Side-chain changes in a nanobody against a Burkholderia cepacia fimbrial adhesion protein

The starting design is a 116-residue nanobody (VHH) modelled against a fimbrial-type adhesion domain-containing protein from Burkholderia cepacia, possibly a single domain of it. The structures and binding effects described here may be plausible, but all are computed and none is measured.

Target sequence: MLVSWLGTWTNEAQASSSTVNVYGDITASACNVVKSDQSKRVTLGSIPSKQFAGVGSTGLLVPFTLSLENCMASASGVSVTFNGSADLTNSNLLAVNTGGGAASGIGIELLDDTRTQIPINSASKVYSFTGDAGRVHLKFFARYMATQPTVTSGDANASMTFTLSYQ

Starting design: QVQLVESGGGLVQPGGRLRLSCAASGFTSSIYIWQWYRQSPGTERELVAAILGDGSFTDYGDSVKGRFTISRDNAKTTVYLEMNSLKPEDTATYYCSALAGGRWYWGRGTQVTVSS

Residues are numbered sequentially along each chain, without an antibody numbering scheme. In the binder's CDR1, I33 rests on target V62 and P63, and Q35 hydrogen-bonds to the backbone of target L61. In CDR2, L52 meets target P63, F57 spans target P63, T65, K139 and F141, and D59 forms a salt bridge with target R115. CDR3 lies along the target's loop from L44 to I47, while binder framework residues Y37 and W106 cover target L60. Each variant is made from, and compared with, the best design so far, called the incumbent.

1. With W to N at position 104 introduced, the predicted affinity of the binder for the target falls. In the incumbent, this CDR3 tryptophan hydrogen-bonds to the backbone of target L44 and lies against target G45, I47 and L60. The variant cannot be placed reliably, so its contacts are unknown. Asparagine can donate a hydrogen bond, but probably lacks the reach and broad ring face that this nonpolar patch calls for. W104 stays.

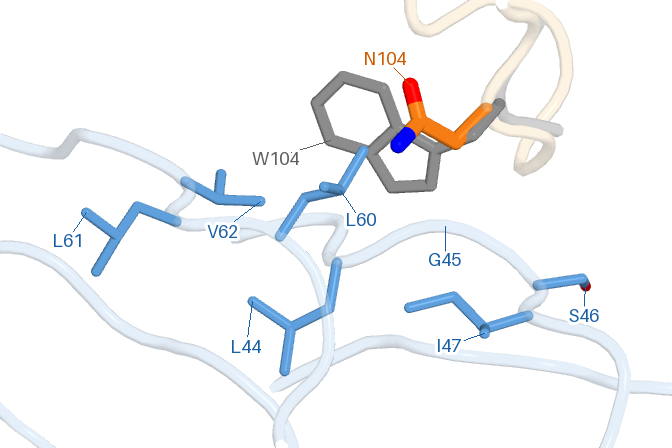
W to N at binder position 104, overlaid on the incumbent's pose near target L44, G45, I47 and L60, with the old side chain gray, the new one orange and target residues blue. In every panel, a dashed line is a polar contact in that particular model; only those that persist from model to model count as bonds in the text.

2. The complex formed by the target and the binder bearing D to F at position 59 is predicted to be much tighter than with the incumbent. The CDR2 aspartate pairs with target R115 and touches target F141. Phenylalanine gives up the salt bridge but lies against both residues, and binder F57 gains contact with target F64. An exposed salt bridge often yields little because water competes for the charges, whereas a ring can plausibly bury surface against both the arginine and its aromatic neighbour. The variant becomes the incumbent.

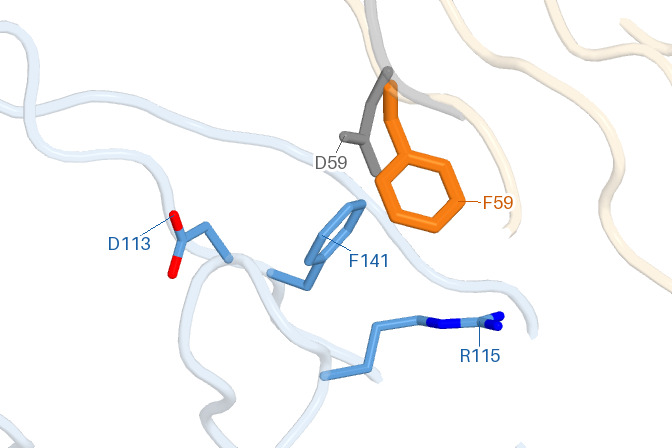
D to F at binder position 59, with target D113, R115 and F141.

3. Were the binder to take on L to N at position 99 and G to I at position 102, the predicted result would be a large loss of binding. In the incumbent's CDR3, L99 only grazes target T43, L44 and G45, while G102 makes a backbone-to-backbone hydrogen bond with target S46. The variant has no dependable placement. Isoleucine may disfavor a loop shape open to glycine, and asparagine removes nonpolar surface, but the effects cannot be separated. Neither change is kept.

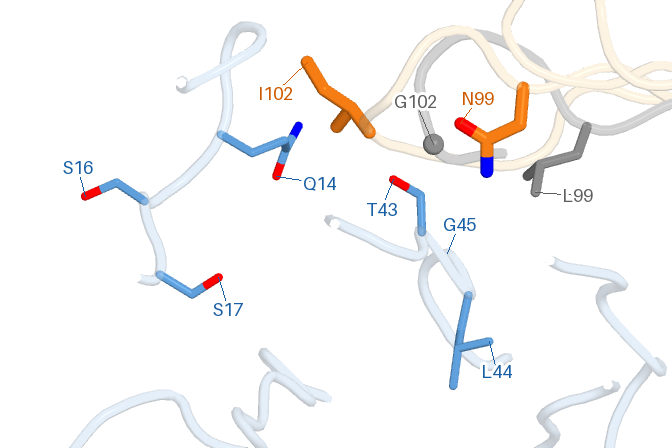
L to N at binder position 99 and G to I at position 102, with target Q14, S16, S17, T43, L44 and G45.

4. Given F to N at position 57 and L to V at position 99, the model expects greatly diminished binding. The incumbent's F57 reaches across target P63, F64, T65, K139 and F141, and its L99 skims target T43 to G45. How the variant sits is uncertain. A small amide seems a poor substitute for a ring covering so much strand surface, although the valine may also contribute. Both changes are dropped.

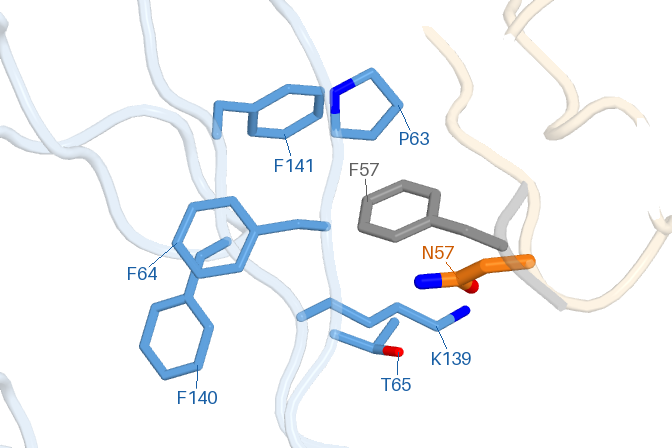
F to N at binder position 57, overlaid on the incumbent's pose beside target P63, F64, T65, K139 and F141.

5. S to T at position 56 ties with the incumbent in predicted binding. The CDR2 serine brushes target T65, and the threonine instead brushes target K139. Threonine keeps the hydroxyl and adds a methyl group, but neither finds a firm partner in this variant. The incumbent is unchanged.

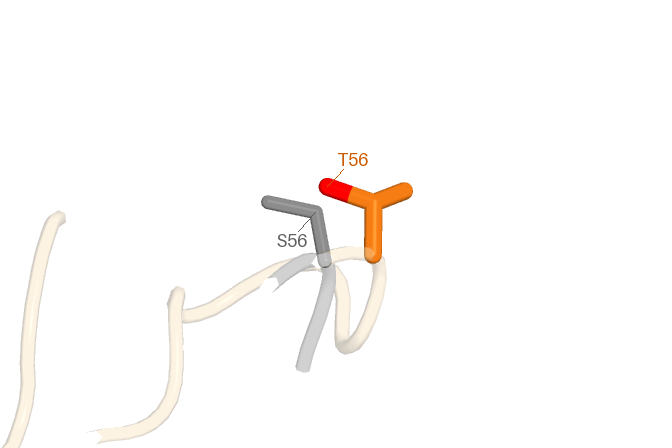
S to T at binder position 56, with no target residue near enough to be drawn.

6. With L to N at position 52 and L to V at position 99 introduced, predicted affinity falls sharply. The incumbent's L52 in CDR2 rests on target P63, and its L99 lies at the edge of target T43 to G45. No trustworthy arrangement emerges for the variant. An amide should suit the nonpolar proline ring less well than leucine does, but the accompanying valine, shared with variant 4, leaves the cause open. Both leucines stay.

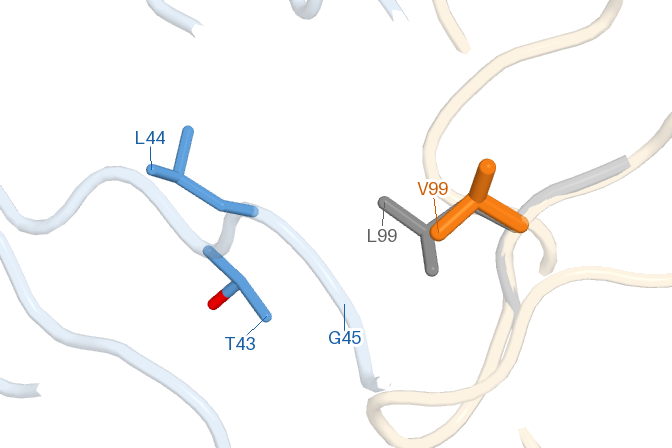
L to V at binder position 99, overlaid on the incumbent's pose near target T43, L44 and G45.

7. The complex with the binder bearing L to I at position 99 is predicted to be far looser than with the incumbent. Leucine's faint contact with target T43 to G45 does not explain so large an effect, and the variant's position on the target is unresolved. Isoleucine has the same size but branches nearer the backbone, so the shape of this side chain may matter for supporting CDR3. This cautions against blaming variants 3, 4 and 6 on their other changes. L99 is retained.

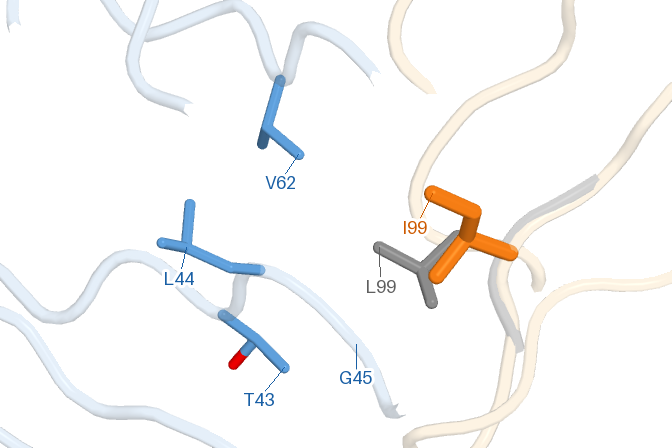
L to I at binder position 99, overlaid on the incumbent's pose near target T43, L44, G45 and V62.

8. Were the binder to take on G to N at position 53 and S to T at position 56, the predicted result would be a large improvement in binding. Neither residue at 53 touches the target consistently. Where S56 grazes target T65, however, T56 now hydrogen-bonds to it and fits against both T65 and target H137. Binder L52 gains target F64 as binder F57 loses it, and binder I33 and W104 lose target V62. Since threonine alone is neutral in variant 5, N53 may shape CDR2 so that T56 can engage. Both changes enter the incumbent.

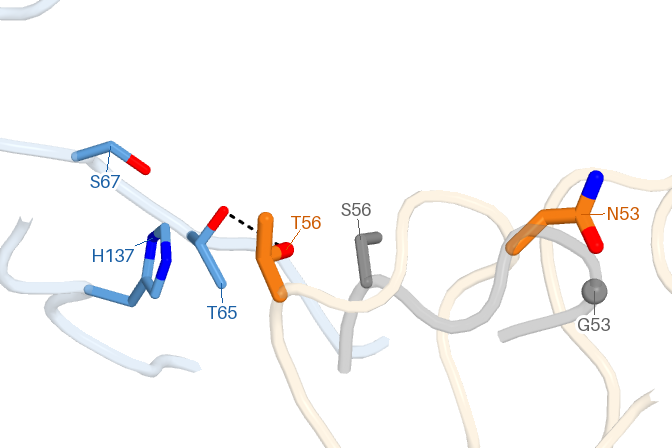
G to N at binder position 53 and S to T at position 56, with target T65, S67 and H137.

9. Given A to V at position 50 and L to I at position 52, the model expects diminished binding. In CDR2, V50 makes fuller contact with target P63 than alanine does, while I52 keeps P63 but loses leucine's contact with target F64. Binder F57 regains target F64, and binder W104 regains target V62. These added contacts bring no net benefit, perhaps because the branched side chains crowd the proline, though neither change is isolated. The incumbent stands.

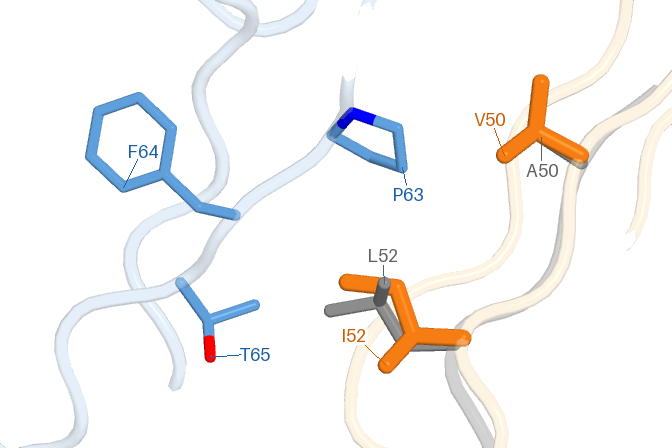
A to V at binder position 50 and L to I at position 52, with target P63, F64 and T65.

10. T to S at position 56, set against the incumbent, gives the incumbent a large advantage in predicted binding. Serine loses the hydrogen bond to target T65 and only skims target T65, H137 and K139. Binder L52 leaves target F64, binder F57 returns to it, and binder I33 recovers target V62. The methyl group probably supplies packing and orients the hydroxyl. Read with variant 5, this suggests that the gain needs N53 and T56 together. T56 stays.

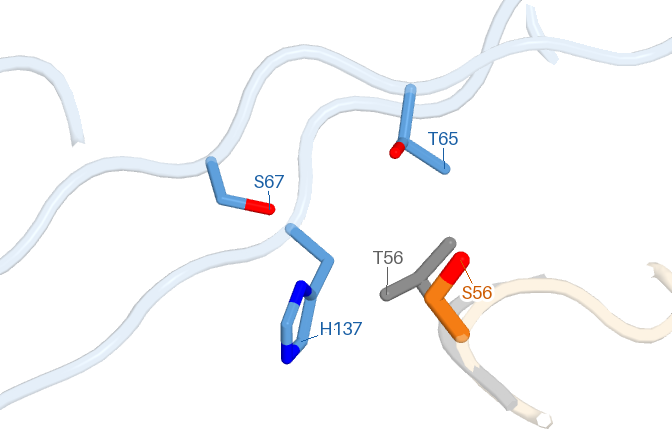
T to S at binder position 56, with target T65, S67 and H137.

11. With R to K at position 103 introduced, predicted affinity holds steady. Neither side chain at this CDR3 position has a lasting contact with the target, and both are long and positively charged, so little difference is to be expected. The change is not carried forward.

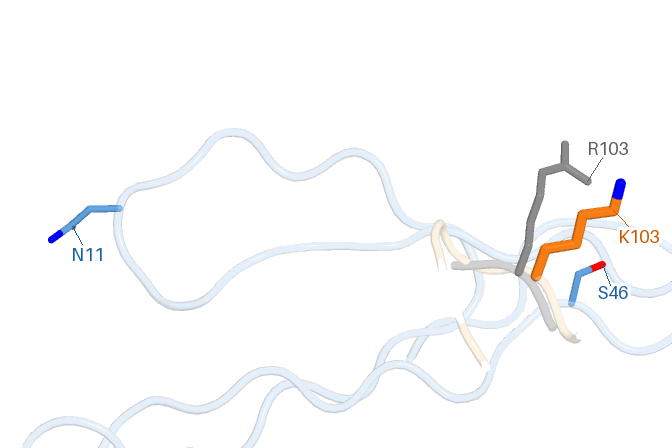
R to K at binder position 103, with target N11 and S46.

12. The complex with the binder bearing Q to F at position 35 and L to D at position 99 is predicted to be much looser than with the incumbent. Q35 in CDR1 hydrogen-bonds to the backbone of target L61, which a phenylalanine side chain cannot do, and aspartate puts a charge where leucine borders target T43 to G45. The variant's placement is too uncertain to read. Given the sensitivity of position 99, the loss cannot be assigned to position 35. Neither change is adopted.

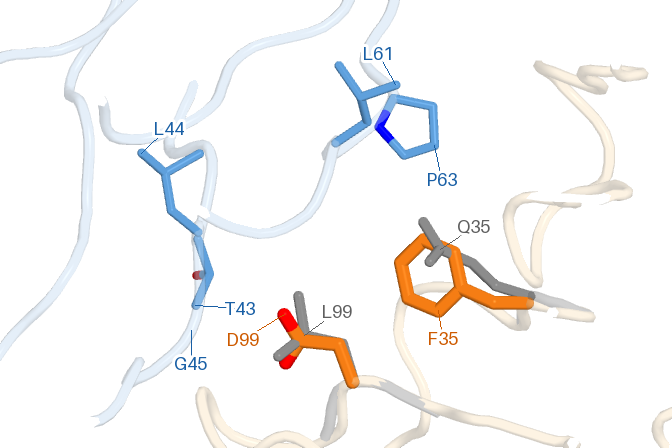
Q to F at binder position 35 and L to D at position 99, overlaid on the incumbent's pose near target T43, L44, G45, L61 and P63.

13. Were the binder to take on I to V at position 33, the predicted result would be an improvement in binding. Valine keeps isoleucine's contact with target P63, and the gains appear elsewhere. Binder Y32 now lies against target V62 and hydrogen-bonds to the backbone of target P63, while binder L99 settles onto target T43. Removing one carbon may let CDR1 seat more closely on the strand. This variant becomes the incumbent.

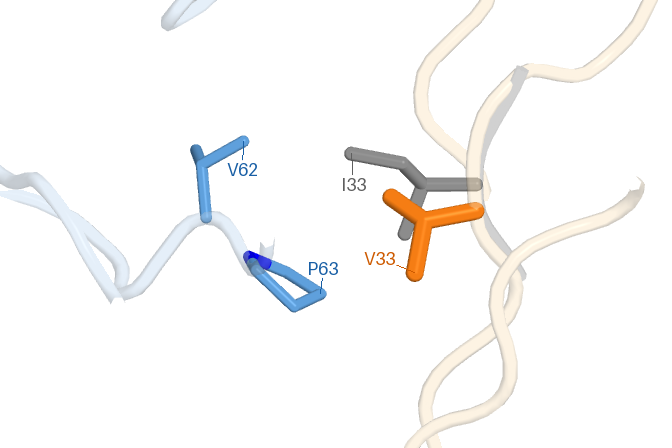
I to V at binder position 33, with target V62 and P63.

14. Given R to S at position 103, the model expects essentially unaltered binding. The arginine just reaches target G45, and the serine has no persistent partner. Together with variant 11, this suggests that neither length nor positive charge matters much here. R103 remains.

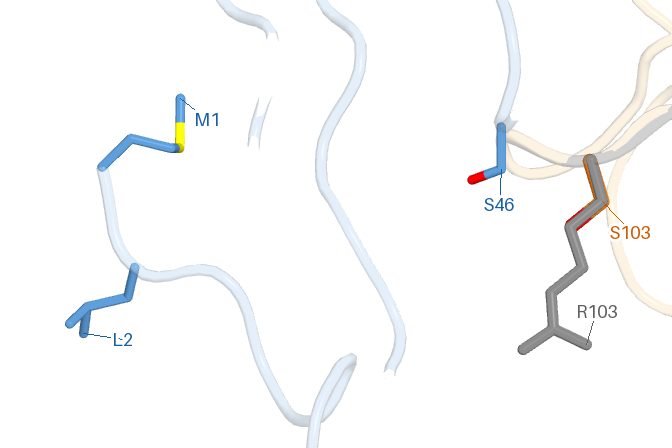
R to S at binder position 103, with target M1, L2 and S46.

15. V to I at position 33 with L to N at position 52, set against the incumbent, gives the incumbent a large advantage in predicted binding. I33 still meets target P63, but N52 loses leucine's hold on target P63 and F64, and the binder shifts. Binder Y32 loses target V62 and its bond to target P63, and binder T56 loses its bond to target T65. Undoing variant 13 should cost something by itself, and the polar residue at 52 probably adds to the loss. Neither change is kept.

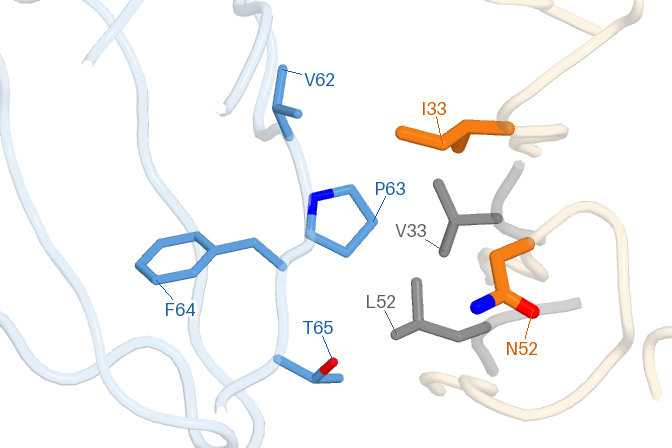
V to I at binder position 33 and L to N at position 52, with target V62, P63, F64 and T65.

The best design overall is variant 13, carrying I to V at position 33, G to N at 53, S to T at 56 and D to F at 59. Its interface is modelled with confidence, and it is predicted to bind far better than the starting design.

Final design: QVQLVESGGGLVQPGGRLRLSCAASGFTSSIYVWQWYRQSPGTERELVAAILNDGTFTFYGDSVKGRFTISRDNAKTTVYLEMNSLKPEDTATYYCSALAGGRWYWGRGTQVTVSS

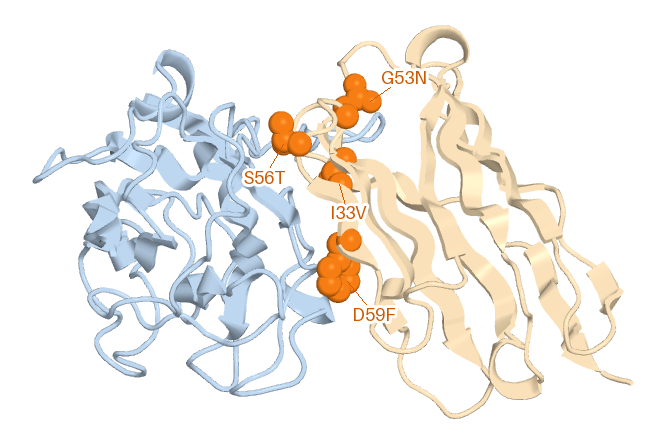
The whole final complex, with the target pale blue, the binder pale orange and the side chains that differ from the start as orange spheres.

The predictions favor a binder that covers the target's stretch from L60 to T65 with closely fitted nonpolar side chains. In the binder, this means a compact valine at 33 and leucine at 52 against target P63, and aromatic rings at 32, 37, 57, 104 and 106. Beside target R115 and F141, phenylalanine at binder position 59 is favored over a salt-bridging aspartate. Target T65 and H137 suit threonine at binder position 56, provided it is paired with asparagine at 53. Hydrogen bonds from binder Y32, Q35, G102 and W104 to the target backbone complete the interface, though only W104 among these is changed alone.

The predictions disfavor shrinking binder W104 to asparagine and replacing binder L99, which ends up against target T43 and V62, even with isoleucine. Asparagine at binder positions 52 or 57, added branching at 50 and 52, phenylalanine at 35 and isoleucine at 102 also look unfavorable, but the evidence comes only from combined changes. Binder position 103 appears tolerant, with no predicted gain from either substitution tried.